The target is a DUF1499 domain-containing protein from Aquisalinus.

Target sequence: MIDFLTFTRPSRPNNYLACTEEHCPKAGCDLPAPVFDVPLAQLVEAWEALIAEQPRLEETARSSDGWQREYVQRTRFLHLPDTITVRFVAGEEGGLPATRVLLHSQARYGYYDFGVNKQRVLGWLADLERRLPLK

Starting nanobody, numbered sequentially along the chain: QVQLVESGGGLVQAGGSLRLSCAASGFTSNIVVMWWYRQAPGKEREWVAAIFVRSGSTWYADSVKGRFTISRDNAKNTVYLQMNSLKPEDTAVYYCNVDVRVSRFGLKEYWGQGTQVTVSA

Structure prediction before any mutation:
């Protein structure tokens, strides 16, 4: 499973990373890791509902604290593996509980991913947002 | 199909302000995220700001945070980029980009043709 603090990204255009300079000091981020204005447990519940709807997806690892998880999603026809890693970081916004989501998606094989990893990260973050109260 | 038309680019002095607009037309009901990107001469295209259409949540690149504001007019399917305290290093072609949900699990990306912003010292 990725260690975000030491992680360096592949040079190929076949991955997408939502993180921060603090959490990924050795990797360039494609998107700042979003913060959701809900407690960690509520965000994780919404995440698990989102994950349960995803096709051809299995959880392959989980950290001992349970807040970092790894998944593999396989493509429909060739069954090629993409590896996804999420980390939930508890925090506060204006004195209220908030949760930051670190998210990386990478094709295992091939040089180009044709935007699949970007699409997954953005699509999953949008779906996560839909499962939470509007601000 | 989604078509994107940027406007509002131009020449401005350092420290000045400029407002870019991007009008989306076509099948716009499924737009999930709207973006501003920029590309300076000899450099790779980079994202600048994004807004999620449903929530209005916004994100900014560190280089523009506090100076640029992305916003959206829900009624017009138009996204704006308010650029304040402009610097010569902000000189670039600015591109509008949208991600549109085309299936239960898929997004498709559409690009505008870009608008030039030039910031003089």
């Amino acid at each position: 499973m990725i260690d975000f603090l030491t992680f360096t990204r592949p040079s190929r255009p076949n991955n997408y990373l939502a993180c921060t300079e603090e959490h990924c000091p050795k990797a360039g981020c494609d998107l700042p890791a979003p913060v959701f204005d809900v407690p960690l447990a509520q965000l994780v519940e919404a995440w698990e509902a989102l994950i349960a709807e995803q096709p051809r997806l299995e959880e392959t690892a989980r950290s001992s604290d349970g807040w970092q998880r790894e998944y593999v999603q396989r493509t429909r026809f060739l069954h090629l593996p993409d590896t996804i890693t999420v980390r939930f970081v508890a925090g506060e916004e204006g004195g209220l509980p908030a949760t930051r989501v670190l998210l990386h998606s990478q094709a295992r094989y091939g040089y180009y991913d044709f935007g699949v990893n970007k699409q997954r990260v953005l699509g999953w973050l949008a779906d996560l947002e839909r499962r939470l109260p509007l601000k | 199909q989604v078509q994107l038309v940027e406007s509002g680019g131009g020449l401005v002095q350092a420290g000045g302000s400029l407002r870019l607009s991007c009008a989306a037309s076509g099948f716009t009901s499924n737009i999930v995220v709207m973006w501003w990107y920029r590309q300076a001469p000899g450099k790779e295209r980079e994202w600048v700001a994004a807004i999620f259409v449903r929530s209005g949540s916004t994100w900014y690149a560190d280089s523009v945070k506090g100076r640029f504001t992305i916003s959206r007019d829900n009624a017009k399917n138009t996204v704006y980029l308010q650029m304040n305290s402009l610097k010569p290093e902000d000189t670039a072609v600015y591109y509008c980009n949208v991600d549109v949900r085309v299936s239960r699990f898929g997004l498709k990306e559409y690009w505008g043709q870009g608008t030039q912003v030039t910031v003089s010292a």

Every structure and binding change described here comes from computation rather than experimental observation.

What does R101->Y do in the binder's CDR3?

Prediction: A large loss. R101 forms a salt bridge with D127 on a target helix, and the mutant cannot be placed reliably on the target. Tyrosine has no positive charge to offer aspartate, which probably accounts for the loss. The starting design remains the incumbent.

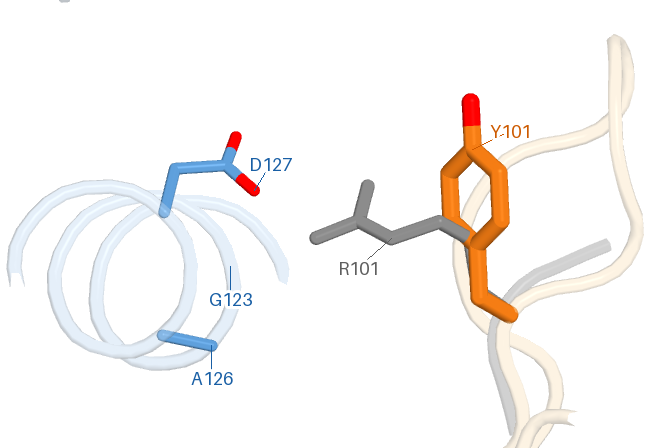
R101->Y is overlaid on the earlier pose near target G123, A126 and D127, with the old side chain gray, the new one orange and target residues blue. The close-ups each come from a single predicted structure, whose polar contacts are dashed; the text follows the consensus of the predictions, so the two can differ.

How does a mutant with S57->R in CDR2 compare?

Prediction: It outperforms the incumbent in silico and replaces it. S57 makes a hydrogen bond to target E129. The longer, charged arginine forms salt bridges with target E129 and D37, rests against L132 and hydrogen-bonds to the backbone of P133. Binder R54 also gains a salt bridge to E129. Positive charge appears to suit this acidic patch.

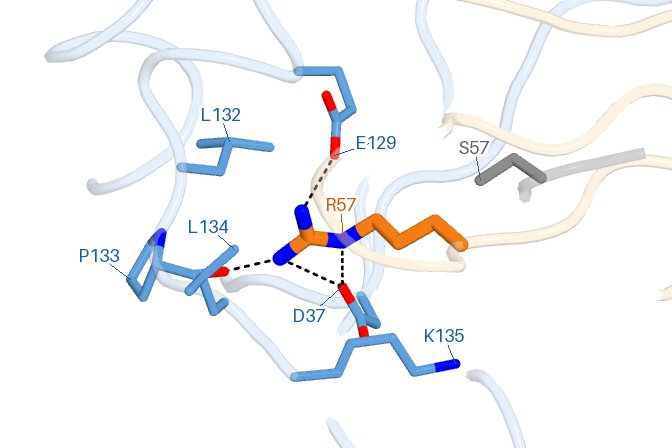
S57->R is shown with target D37, E129 and L132 through K135.

With R57 in place, what follows from R54->K, also in CDR2?

Prediction: The change is predicted to weaken binding sharply and is dropped. R54 hydrogen-bonds to the target backbone at E129, R130 and L132, pairs with the charge of E129, and lies against R130 and L134. The lysine mutant has no dependable docking arrangement. Lysine keeps the charge, but its single amino group probably cannot reproduce the hydrogen bonds of arginine's broad guanidinium group.

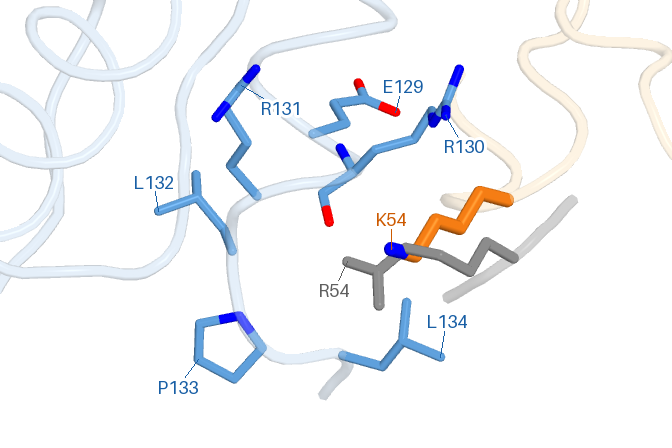
R54->K is shown with target E129 through L134.

What is the effect of L107->G in CDR3?

Prediction: The mutant is predicted to bind worse, so L107 stays. Leucine sits against target L122 and G123, whereas glycine only grazes Q119. Binder W59 gains a hydrogen bond to the backbone of target P32, but R101 loses its bridge to target D127, and F105 leaves target Q54 and P55. The leucine may both cover the helix and steady the rest of its own loop.

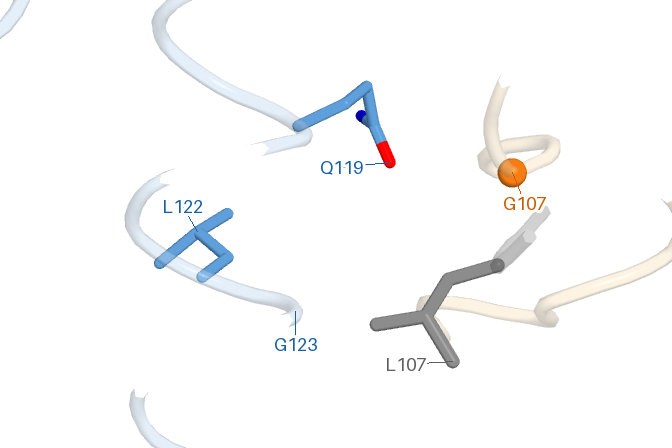
L107->G is shown with target Q119, L122 and G123.

How does the CDR3 change F105->L fare?

Prediction: It is predicted to impair binding and is not kept. The phenylalanine ring spans target E53, Q54 and P55, where a helix gives way to a loop. Leucine reaches only P55. Both side chains are hydrophobic, so the breadth of the flat ring seems to matter here.

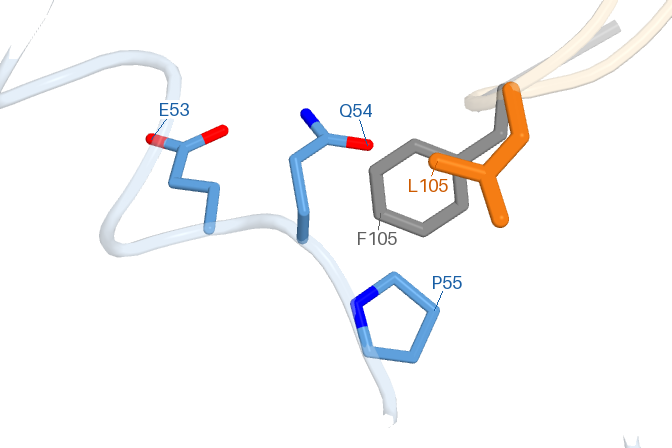
F105->L is shown with target E53, Q54 and P55.

What happens when D99->M and R101->I are combined in CDR3?

Prediction: A large loss, leaving the incumbent in place. D99 makes only marginal contact with target L122, while R101 pairs with target D127 despite the nearby positive R130. The mutant's position on the target is uncertain. Removing that salt bridge is a plausible cause, as with R101->Y, but the methionine's share is unknown.

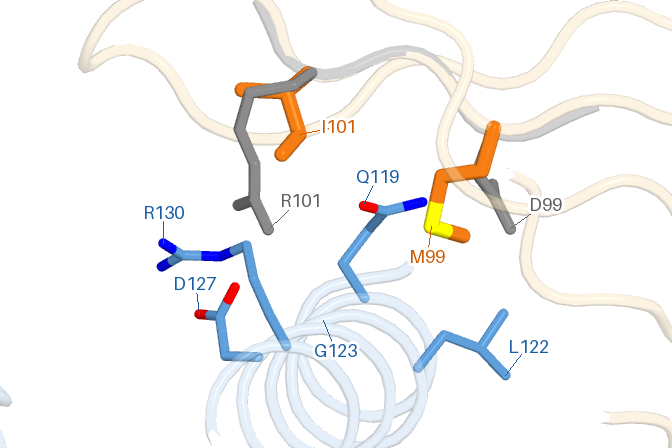
D99->M and R101->I are overlaid on the earlier pose near target Q119, L122, G123, D127 and R130.

What about F105->W together with L107->D, in the same loop?

Prediction: This mutant underperforms badly in silico and is set aside. In the incumbent, F105 covers target E53 through P55, and L107 meets target L122 and G123. No trustworthy complex emerges for the mutant. Tryptophan may be too bulky, and aspartate puts a charge against a nonpolar surface, but either change or both could be responsible.

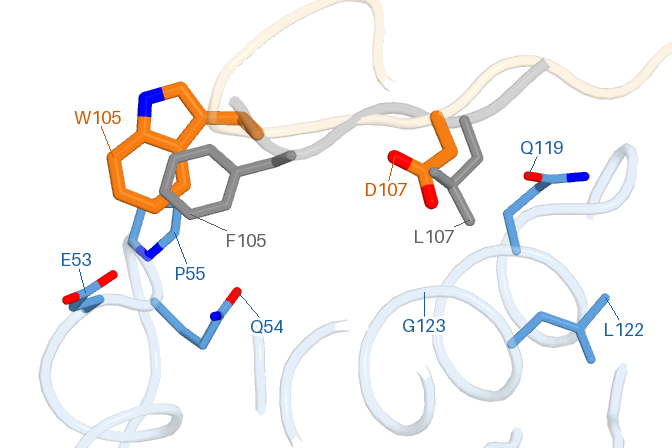
F105->W and L107->D are shown with target E53 through P55, Q119, L122 and G123.

Where does the single CDR3 change D99->H leave the design?

Prediction: Predicted binding is essentially unchanged, and the incumbent keeps D99. Histidine settles against target L122, which aspartate only brushes. The added contact brings no clear benefit, suggesting that this position has some tolerance and does not depend on a negative charge.

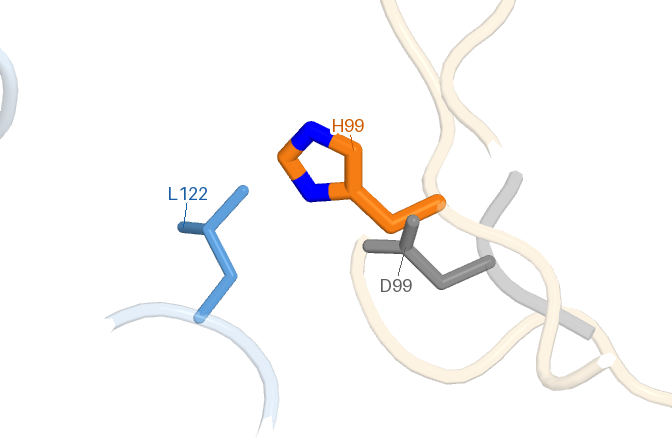
D99->H is shown with target L122.

How does R54->P in CDR2 perform alongside F105->M in CDR3?

Prediction: The pair is predicted to impair binding severely, and neither is retained. The incumbent has R54 bonded to the target around E129 and F105 spread over target E53 through P55, while the mutant finds no convincing fit. Proline cannot donate arginine's hydrogen bonds, and methionine lacks a ring. Both positions are sensitive to single changes, so the blame cannot be divided.

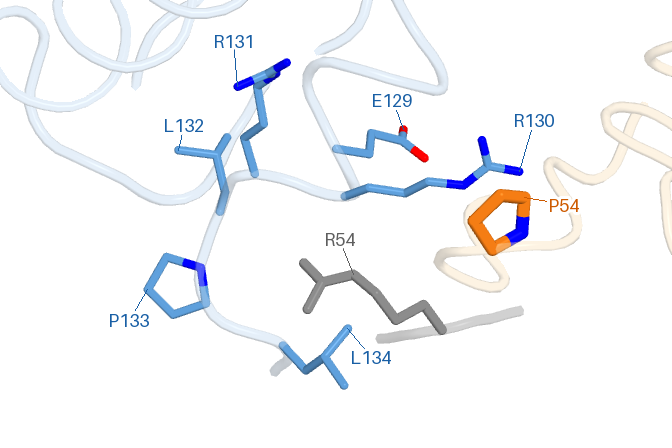
R54->P is shown with target E129 through L134.

What does R104->Y do in CDR3?

Prediction: A loss, so the arginine stays. R104 forms a salt bridge with target E53, which tyrosine hardly reaches. Elsewhere, binder W59 loses contact with target L31, and binder K65 comes near the like-charged target R100. The missing charge pair is the most direct explanation, though these shifts may contribute.

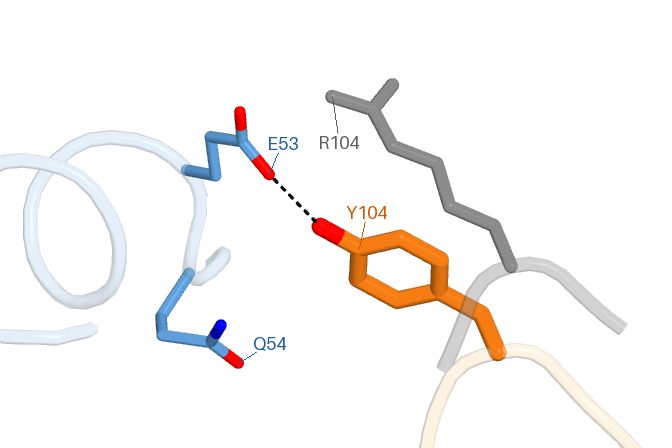
R104->Y is shown with target E53 and Q54.

What is the outcome of F105->V in CDR3?

Prediction: The mutant is predicted to bind far worse and is discarded. The ring's contacts with target E53, Q54 and P55 give way to a complex that cannot be modelled with confidence. Valine is shorter than leucine and fares worse still, consistent with a need for reach and surface area.

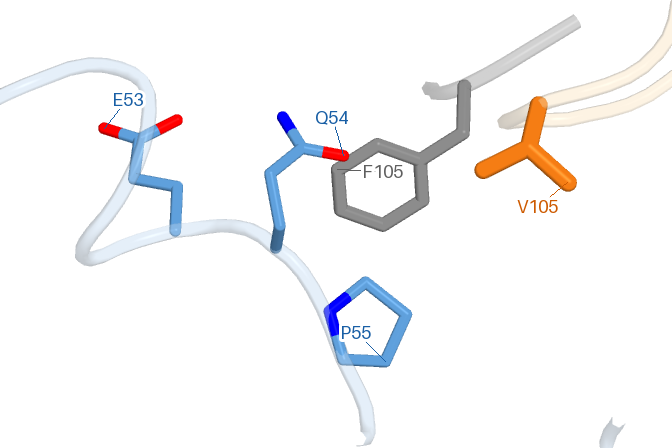
F105->V is shown with target E53, Q54 and P55.

How do the CDR2 changes F52->W and W59->P fare together?

Prediction: They are predicted to strengthen binding, and this mutant becomes the incumbent. F52 contacts target A126 and E129, while W52 contacts L122 and A126. W59 lies against target L31 and P34, while the compact P59 meets P32.

In the framework, binder Y37 gains a hydrogen bond to target K118, and W47 rests against target D30 and bonds to its backbone. Meanwhile, R54 loses its bridge to target E129 and its bond to the L132 backbone, and R57 loses its bridge to target D37. The binder appears to settle differently, but this comparison alone cannot credit either change.

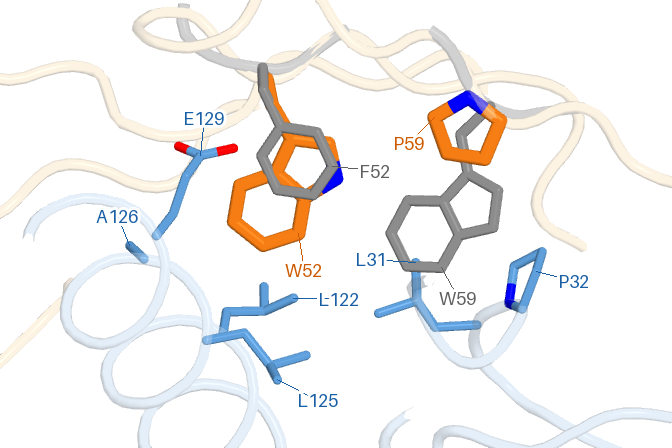
F52->W and W59->P are shown with the old binder overlaid on the new pose, near target L31, P32, L122, L125, A126 and E129.

What happens if W52->F restores the original CDR2 residue while P59 stays?

Prediction: A further gain, giving a new incumbent. Phenylalanine keeps tryptophan's contacts with target L122 and A126 and adds L31, so the smaller ring seems to fit better between helix and loop. R57 gains contact with target P34 and E129 and a hydrogen bond to the P32 backbone. W47 no longer rests against target D30, and R54 gives up target L134 and its bond to the E129 backbone.

This mutant differs from the S57->R design only by W59->P, which isolates proline as the source of the predicted gain over that design.

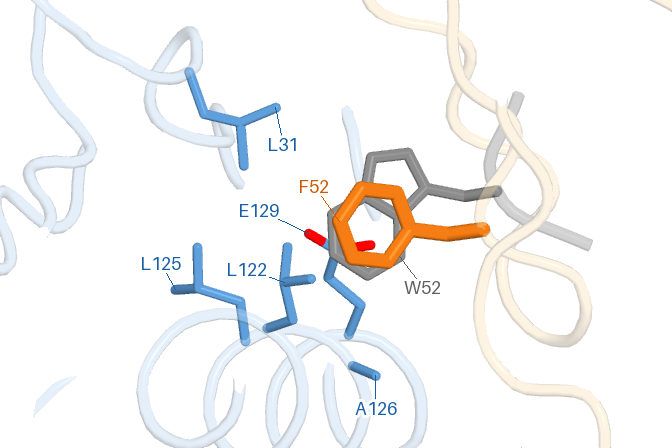
W52->F is shown with target L31, L122, L125, A126 and E129.

How does a mutant carrying L107->Y and K108->Q in CDR3 compare?

Prediction: It underperforms by a wide margin in silico, and the incumbent stands. L107 contacts target Q119 and L122, whereas tyrosine meets Q119 and G123. Position 108 only skims target Q119 with either side chain. Binder F52 also loses target L122, and R101 approaches the like-charged target R130. Poorer coverage of L122 may explain the loss, although the two changes are not tested separately.

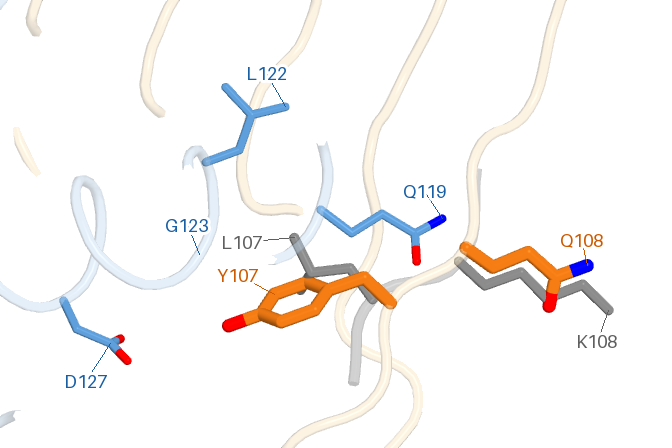
L107->Y and K108->Q are shown with target Q119, L122, G123 and D127.

What results from exchanging CDR3 acids, with D99->E and E109->D?

Prediction: The pair is predicted to weaken binding greatly and is not adopted. D99 lightly touches target Q119 and L122, and E109 forms a salt bridge with target K118. The mutant has no reliable placement despite keeping both charges. Aspartate may be too short to reach K118, or glutamate may fit poorly at 99.

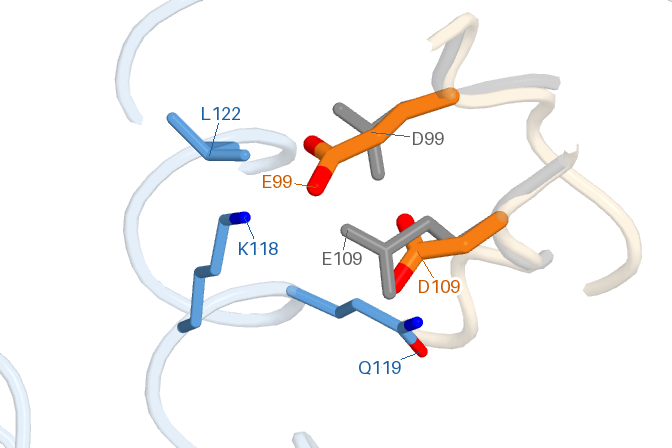
D99->E and E109->D are overlaid on the earlier pose near target K118, Q119 and L122.

The best design overall carries S57->R and W59->P. It is predicted to bind far better than the starting nanobody, and its interface is modelled with confidence.

Its sequence: QVQLVESGGGLVQAGGSLRLSCAASGFTSNIVVMWWYRQAPGKEREWVAAIFVRSGRTPYADSVKGRFTISRDNAKNTVYLQMNSLKPEDTAVYYCNVDVRVSRFGLKEYWGQGTQVTVSA

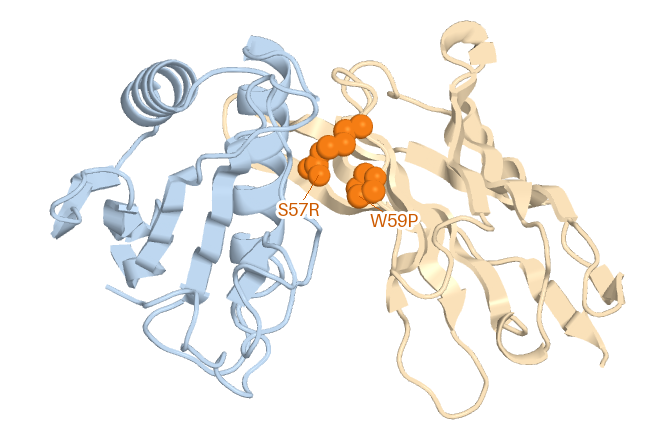
The final complex is shown with the target pale blue, the binder pale orange and the side chains that differ from the start as orange spheres.

The predictions favor a binder that covers the target's K118 to R130 helix and the neighboring D30 to P34 loop. Binder W35, F52 and L107 gather around target L122, with phenylalanine preferred to tryptophan at 52. Proline at 59 suits target L31 and P32, beside the backbone hydrogen bond from W47 to target D30. Phenylalanine at 105 supplies a broad ring for target E53 through P55.

Around these contacts, the predictions favor long, complementary charged side chains: R57 for target E129, R101 for target D127, and E109 for target K118, which also bonds to binder Y37. Arginine is preferred at 54 and 104 too, although the best design no longer shows the R54 backbone bonds or the R104 salt bridge.

The changes to avoid, according to the predictions, are tyrosine at 101 or 104, smaller aliphatic side chains at 105, and glycine at 107. Keeping the charge is no guarantee either, as R54->K and the paired acid exchange both bring large predicted losses.